Fitting a nanobody to tRNA 2-thiouridine synthesizing protein A

The surface this nanobody covers is made of a strand's exposed edge, the neighbouring strands and loops, and one side of a helix. It belongs to tRNA 2-thiouridine synthesizing protein A from Rhodospirillaceae.

Target sequence: MTATDPPNADRTADRVLDARDLRCPLPVLRARKVLVGMEAGAVLEVCANDPASVEDFRRFCEQGAADLVAQHAEGDGLYRHWLRRRPA

Starting nanobody: QVQLVETGGGLVQAGGSLRLSCAASGSTLSDYGIGWFRQAPGKEREFVATIFWGGSRPYYADSVKGRFTISRDNGKNMVYLQMHSLKPEDTAIYYCAADEEFIIKNPKDAAYWGQGTQVTVSS

In silico complex, binder last:
Amino acid sequence: MTATDPPNADRTADRVLDARDLRCPLPVLRARKVLVGMEAGAVLEVCANDPASVEDFRRFCEQGAADLVAQHAEGDGLYRHWLRRRPA
Amino acid sequence: QVQLVETGGGLVQAGGSLRLSCAASGSTLSDYGIGWFRQAPGKEREFVATIFWGGSRPYYADSVKGRFTISRDNGKNMVYLQMHSLKPEDTAIYYCAADEEFIIKNPKDAAYWGQGTQVTVSS
């Protein structure tokens, strides 16, 4: 993969949840519900427009609910969080 | 509740172009994930293209990348699939699909489906 290509498939989400209109704690609760239905090792991308989501998903993953793969602030109020479903 | 209707299908020679349209009614598409799927005879429905809300982040199946373009016009409540360099293997029924919660990358992501439009590419 070259520097001009999109990020590689390691960051390709299996599902992408739109949580842009949700406020704390709803993005985390919705992500938890979606993750339960995904295969172990699968990646959920969550799109939020609340800056609090950065800390919320960090804590969510520190508590063992999922592995935090990446977070990115897009600069236009959009925050993207990549969460890996953990083995049961 | 959103209803989706696809148009623009037809018969075209290999190498040709078509533009498919997906008209939405009953709700505005601006907050929906929208995607295109296709189903060839005897095959499962397969992903073709999806677009994020706001129109800035399209994704394509590898088999159509560089040949197909997805776009949306929220003012007209429409989504388009512009197809160029068509091949016989592009022959299929093309479906528009939508969901309120997910960006559509798999059939299970979509809650709403259109009835489909036939695209036939002759060699």
């Amino acid at each position: 993969m070259t520097a001009t290509d999109p990020p590689n498939a390691d960051r390709t989400a299996d599902r992408v949840l739109d949580a842009r209109d949700l406020r704390c704690p709803l993005p985390v609760l919705r992500a938890r519900k979606v993750l339960v239905g995904m295969e172990a090792g699968a990646v959920l991308e969550v799109c939020a427009n609340d800056p609090a989501s950065v800390e919320d998903f960090r804590r969510f993953c520190e508590q063992g609910a999922a592995d935090l793969v990446a977070q990115h602030a897009e600069g236009d109020g959009l925050y993207r969080h990549w969460l890996r479903r953990r083995p049961a | 509740q959103v209803q989706l209707v696809e148009t623009g299908g037809g018969l075209v020679q290999a190498g040709g172009s078509l533009r498919l349209s997906c008209a939405a009614s009953g709700s505005t598409l601006s907050d929906y994930g929208i995607g295109w799927f296709r189903q060839a005879p005897g095959k499962e429905r397969e992903f073709v293209a999806t677009i994020f809300w706001g129109g800035s982040r399209p994704y394509y199946a590898d088999s159509v990348k560089g040949r197909f373009t997805i776009s949306r016009d929220n003012g007209k409540n429409m989504v388009y699939l512009q197809m160029h360099s068509l091949k016989p293997e592009d022959t299929a029924i093309y479906y528009c699909a939508a969901d309120e919660e997910f960006i559509i990358k798999n059939p299970k992501d979509a809650a709403y489906w259109g009835q489909g439009t036939q695209v036939t590419v002759s060699s």

Residues are numbered sequentially along each chain, not by an antibody scheme. In the starting model, the nanobody's third binding loop, CDR3, runs along target residues R15 to D18, while CDR2 lies near target R20 and C47. Every structure here is computed, and each effect reflects how a predicted interface is rated, not a measurement. Each step mutates the template, meaning the best design so far.

Step 1. Problem: What does E101K, a charge reversal in CDR3, do? Solution: The variant is predicted to bind worse. E101 forms a salt bridge with target R30 and a backbone hydrogen bond with target D18. With lysine, the nanobody cannot be placed reliably, plausibly because a positive side chain now faces the arginine. The starting design remains the template.

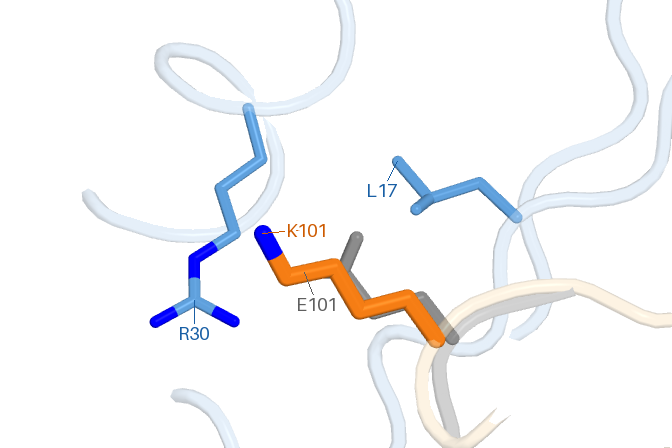
E101K near target L17 and R30, with the old side chain gray, the new one orange and target residues blue. The close-ups each come from a single predicted structure, whose polar contacts are dashed; the text goes by what most predictions agree on, which may be fewer bonds.

Step 2. Problem: How does D31S/F52S/E101Q/N106R, spanning all three binding loops, fare? Solution: Predicted affinity is lower, and no dependable pose emerges. In the template, D31 has no steady contact, while F52 and N106 only graze target E45 and D14, respectively. Glutamine at 101 cannot form the salt bridge to target R30, a possible cause, but the four effects cannot be separated. None is kept.

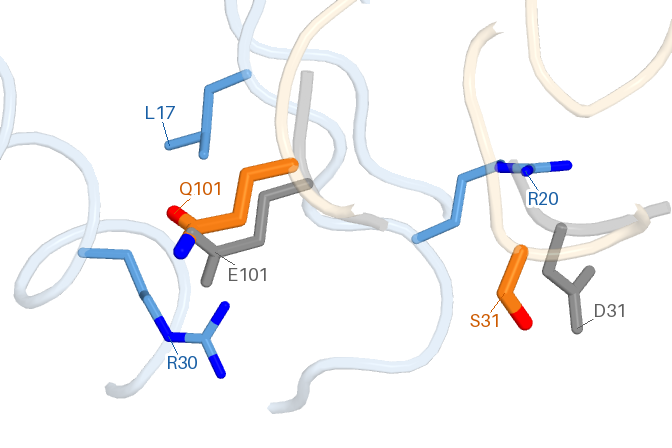
E101Q and D31S with target L17, R20 and R30.

Step 3. Problem: What happens when G33N adds a side chain in CDR1? Solution: The modelled interface improves. Glycine makes no steady contact, whereas asparagine hydrogen-bonds to target D18, and the pose shifts. Its amide probably helps by giving that carboxylate a partner. G33N enters the template.

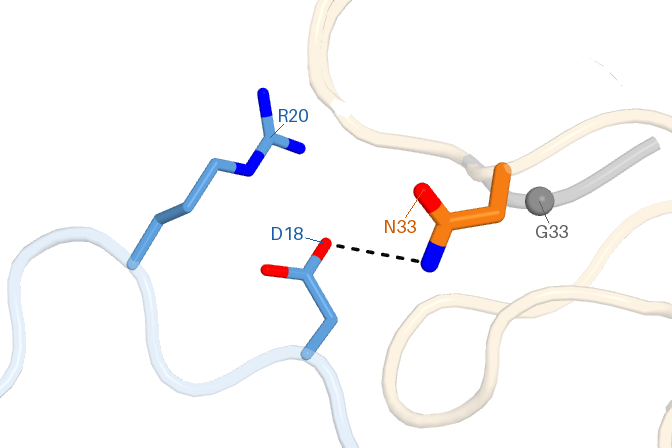
G33N with target D18 and R20.

Step 4. Problem: What follows from F102L, which trades a CDR3 ring for a branched chain? Solution: This design is predicted to bind worse. F102 rests against target R15, L17 and V34, but leucine reaches only V34, suggesting that it covers this patch less well. The N33 hydrogen bond to target D18 also disappears, as does a close approach between binder K108 and the similarly charged target R15. F102 stays.

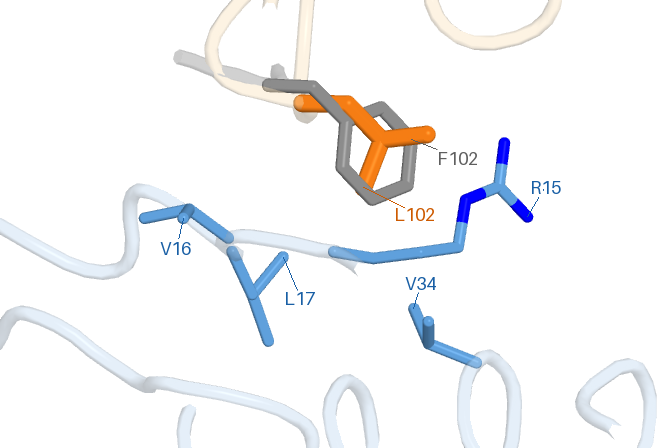
F102L with target R15, V16, L17 and V34.

Step 5. Problem: What does F52S in CDR2 do on its own? Solution: It lowers predicted affinity. In the current template F52 lies against target C47, and with serine there is no trustworthy pose. A small polar group presumably cannot replace the ring's nonpolar contact. The template is unchanged.

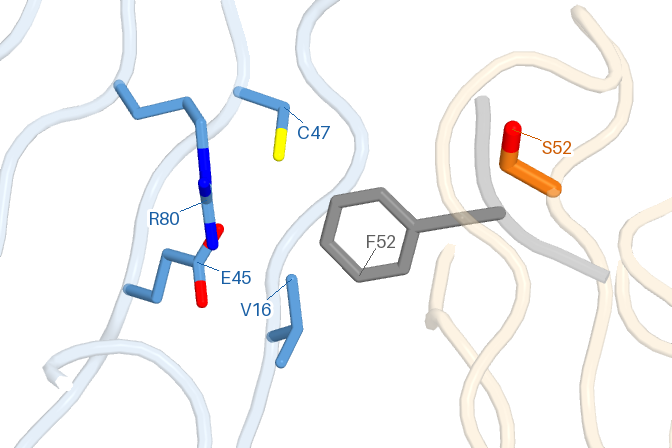
F52S laid onto the earlier design's pose, with target V16, E45, C47 and R80.

Step 6. Problem: How does the design respond to E101P in CDR3? Solution: It is predicted to bind far worse. E101 touches target L17 besides bonding to target D18 and R30, and the variant has no reliable placement. Proline lacks both the charge and a backbone NH, and it restricts the chain, so it may disrupt strand pairing as well as the salt bridge. E101 stays.

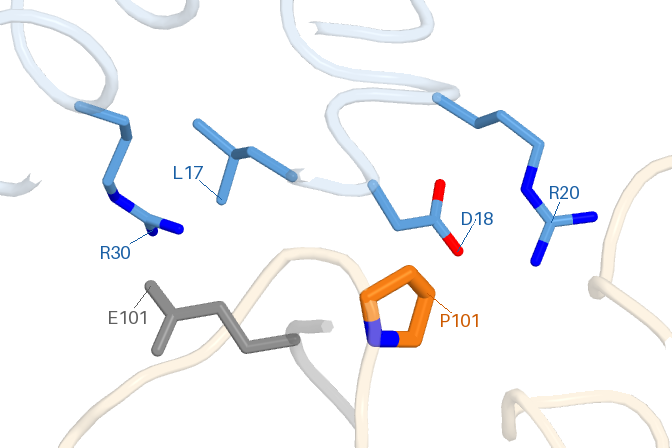
E101P laid onto the earlier design's pose, with target L17, D18, R20 and R30.

Step 7. Problem: What comes of W53A/Y59D/E101I/D109E, across CDR2 and CDR3? Solution: The modelled interface deteriorates sharply, leaving the pose uncertain. The mutations remove the W53 ring from target R20, remove the charge facing target R30, and lengthen the acid paired with target R15. Y59 has no steady contact to lose. Any of these changes could contribute, and all are discarded.

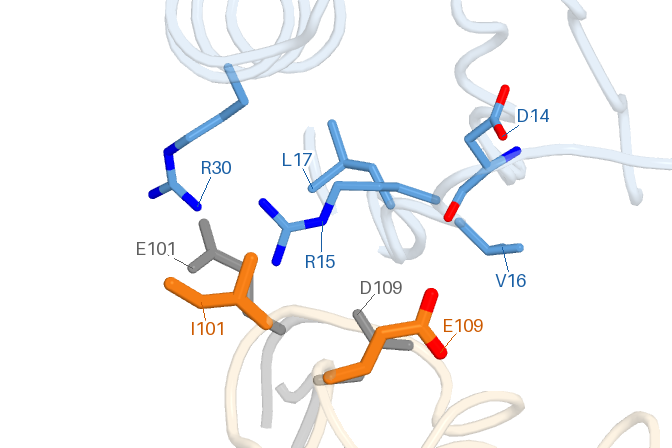
E101I and D109E with target D14, R15, V16, L17 and R30.

Step 8. Problem: What is the effect of K105E, another CDR3 charge reversal? Solution: Predicted affinity is far lower, with no convincing pose. K105 only brushes target A13 and V16, so its contacts do not explain the size of the loss. Repulsion from nearby target acids such as D10 is one possibility. The template keeps lysine.

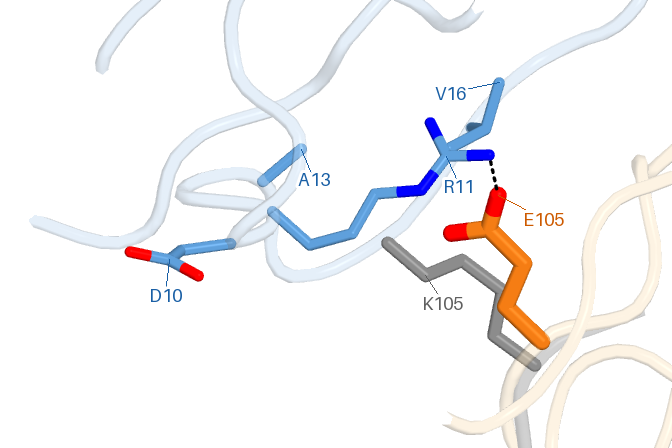
K105E with target D10, R11, A13 and V16.

Step 9. Problem: What if D109W puts a large aromatic residue in CDR3? Solution: The nanobody is predicted to bind far worse. D109 forms a salt bridge with target R15, and the tryptophan variant cannot be positioned with confidence. Lost charge pairing, added bulk or both may be responsible. D109 is retained.

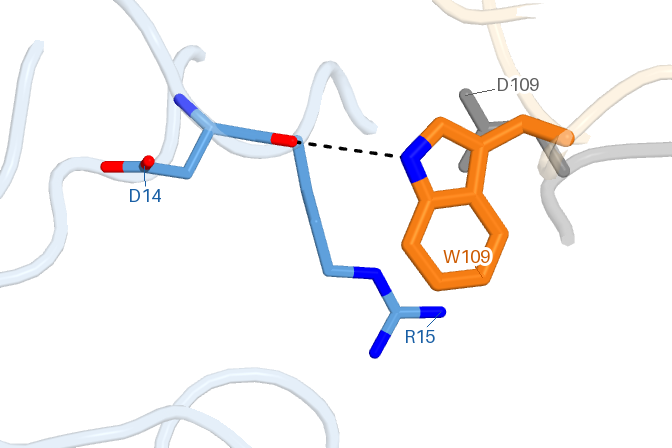
D109W with target D14 and R15.

Step 10. Problem: Does I103V, which trims one carbon from CDR3, matter? Solution: Yes, predicted affinity is higher. Valine keeps the backbone hydrogen bond and packing with target V16 but gives up isoleucine's contact with target D18, against which binder N33 now settles. The shorter side chain may leave room for a more suitable, polar neighbour beside that acid. I103V is carried forward.

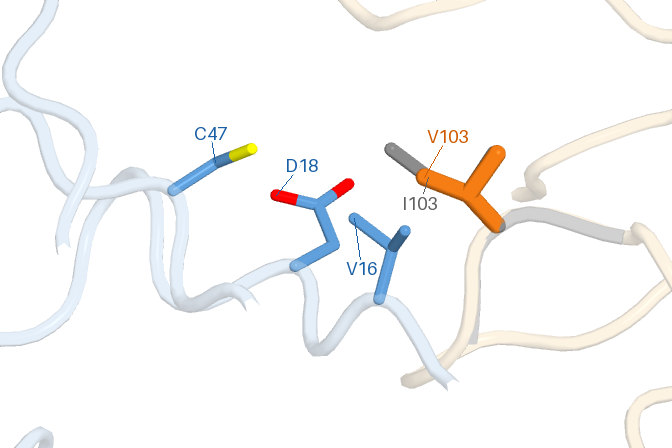
I103V with target V16, D18 and C47.

Step 11. Problem: How does W53K, from aromatic to positive in CDR2, turn out? Solution: Predicted affinity is about the same. Tryptophan lies against target R20 and L78. In a shifted pose, lysine touches target D18, makes a backbone hydrogen bond to target R20 and pairs with target D21. Binder F52 and S56 also gain contacts with R20, but N33 loses its hydrogen bond to D18. Gains and losses seem to cancel, and the template keeps W53.

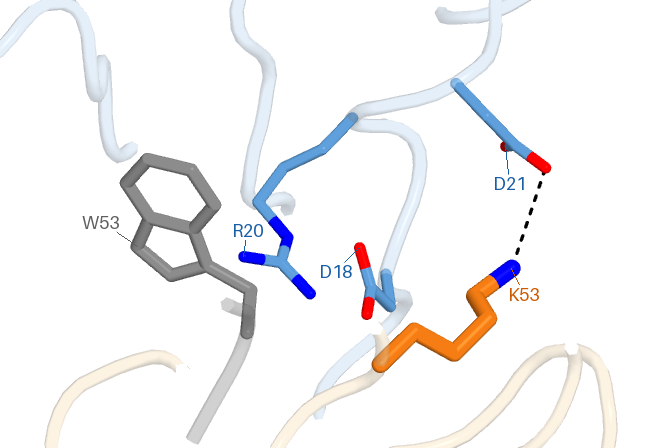
W53K with target D18, R20 and D21, the old binder laid onto the new pose.

Step 12. Problem: What does N33K, adding a positive charge to CDR1, bring? Solution: The design is predicted to bind better. The hydrogen bond to target D18 becomes a salt bridge, packing there persists, and binder K108 gains contact with target R15. Attraction to the acid apparently outweighs the nearness of the positive target R20. K33 joins the template.

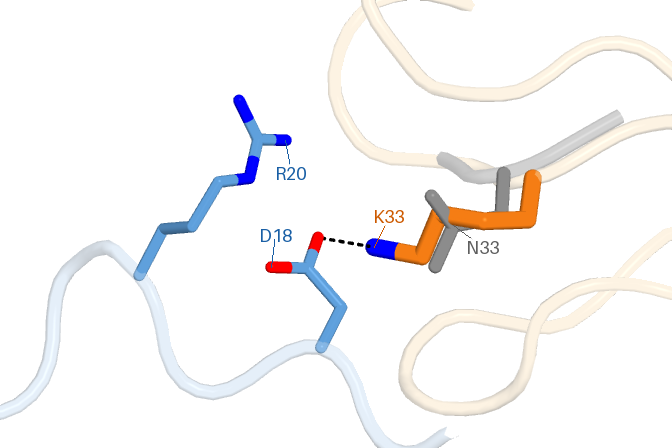
N33K with target D18 and R20.

Step 13. Problem: What happens with K105R, which preserves the charge in CDR3? Solution: The modelled interface deteriorates. Lysine here hydrogen-bonds to the backbone of target A13, whereas arginine leans on target V16. The pose shifts, and binder W53 loses contact with target D18. Side-chain shape may therefore matter apart from charge. The mutation is dropped.

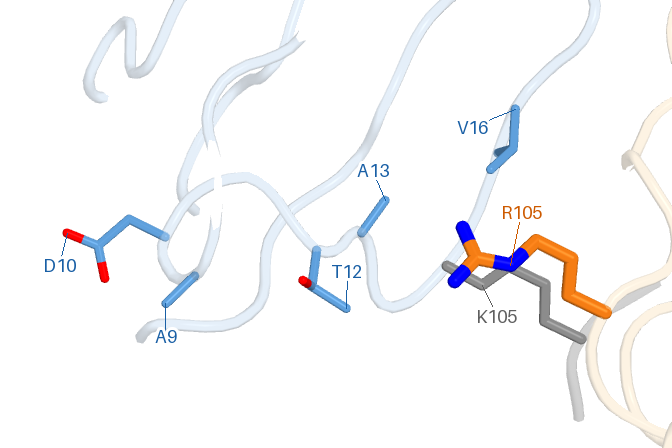
K105R with target A9, D10, T12, A13 and V16.

Step 14. Problem: Where does G55N/E100K/F102L/K105L, in CDR2 and CDR3, lead? Solution: Predicted affinity is higher, and the pose shifts. Positions 55 and 100 have no steady target contact before or after. L102 holds target L17 and V34 but loses R15, while L105 exchanges the hydrogen bond to target A13 for glancing contacts with target R11 and A13 to V16. These contacts do not explain the gain, and no single mutation can be credited. F102L alone was unfavorable in an earlier template, so its cost may be offset or depend on context. All four are carried forward.

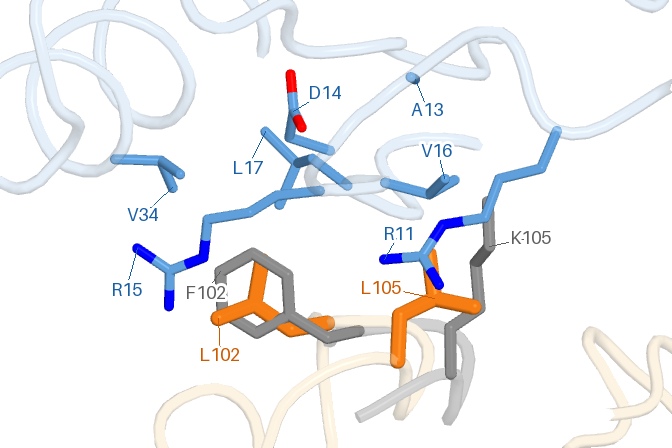
F102L and K105L with target R11, A13, D14, R15, V16, L17 and V34.

Step 15. Problem: How does F52V, a smaller hydrophobic residue in CDR2, compare? Solution: It is predicted to bind worse. F52 now sits against target V16, while valine makes no lasting contact, probably because it is too short. The template keeps F52.

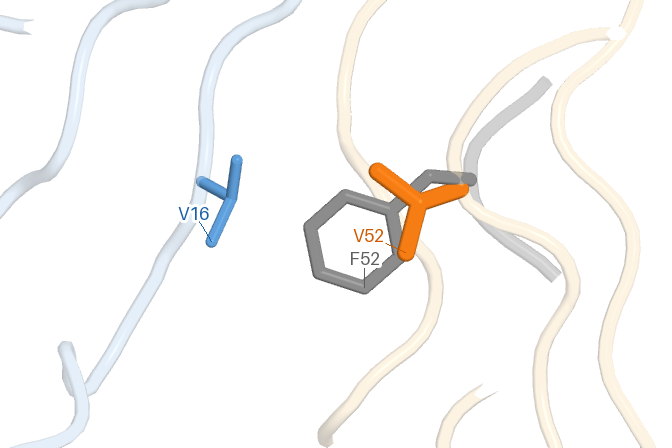
F52V with target V16.

Step 16. Problem: What does W53K do in the present template? Solution: The modelled interface deteriorates greatly. Tryptophan covers target D18, R20 and C47, whereas lysine offers only a salt bridge to target D21. The pose shifts, and binder K33 is no longer close to R20. Unlike in step 11, lysine brings no further contacts, which may be why losing the ring is now costly. W53 stays.

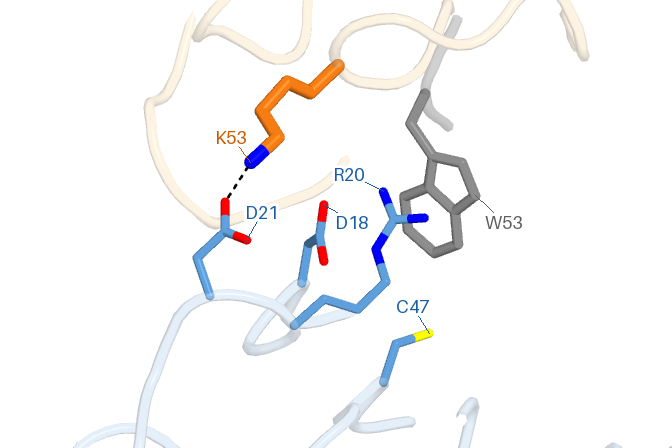
W53K with target D18, R20, D21 and C47.

Step 17. Problem: What about F52I, one carbon larger than valine at this CDR2 position? Solution: Predicted affinity is lower than the template's. Isoleucine loses the contact with target V16 and the pose shifts, parting binder W53 from target D18 and binder K33 from target R20. Together with serine and valine, this suggests that the ring's reach and shape matter beyond being hydrophobic. The mutation is not kept.

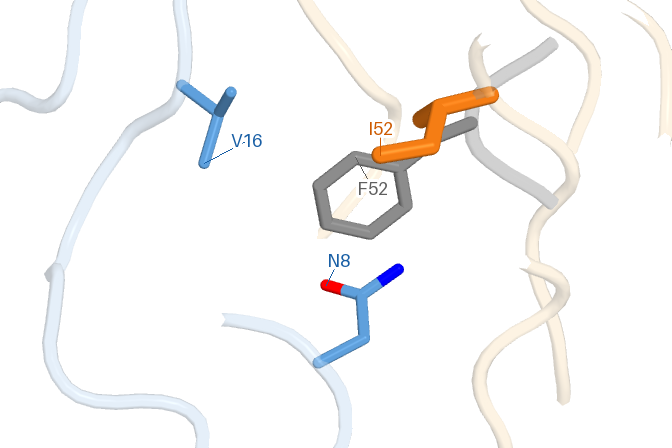
F52I with target N8 and V16.

The best design is the template from step 14. It carries G33K/G55N/E100K/F102L/I103V/K105L and is predicted to bind far better than the starting nanobody, with a confidently modelled interface.

Final nanobody: QVQLVETGGGLVQAGGSLRLSCAASGSTLSDYKIGWFRQAPGKEREFVATIFWGNSRPYYADSVKGRFTISRDNGKNMVYLQMHSLKPEDTAIYYCAADKELVILNPKDAAYWGQGTQVTVSS

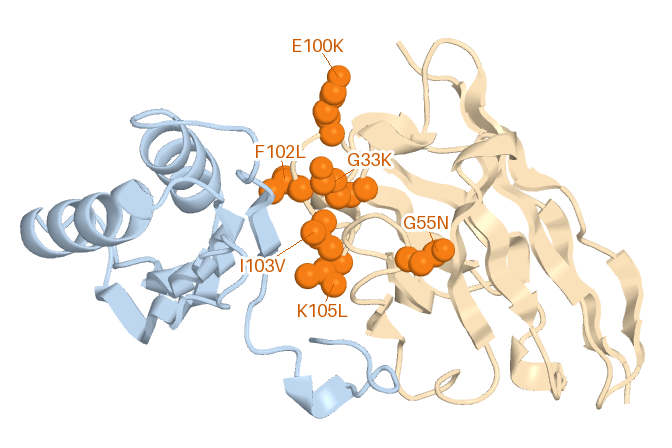
The whole final complex, with the target pale blue, the binder pale orange and side chains that differ from the start as orange spheres.

What does this target want from a binder? The predictions favor a CDR3 that pairs with the exposed strand, through backbone hydrogen bonds from binder 101 to target D18 and from binder 103 to target V16. Around that pairing they favor complementary charges: E101 for target R30, D109 for target R15, and K33 for target D18. Binder R57 also pairs with target E45 in the final model, though no step tests it.

For packing, the predictions favor aromatic rings in CDR2, with F52 on target V16 and W53 across target D18, R20 and C47. Valine is preferred to isoleucine at 103. Position 102 supplies a hydrophobic side chain for target L17 and V34, although leucine succeeds there only alongside other mutations. The same caution applies to L105, which is never tested alone.

The predictions argue against removing the acids at 101 and 109, putting proline in the paired strand, shrinking F52, or placing glutamate or arginine at 105. They also favor keeping W53: replacing it with lysine is neutral in one template and very costly in another, so a mutation's predicted effect needs checking again whenever its surroundings change.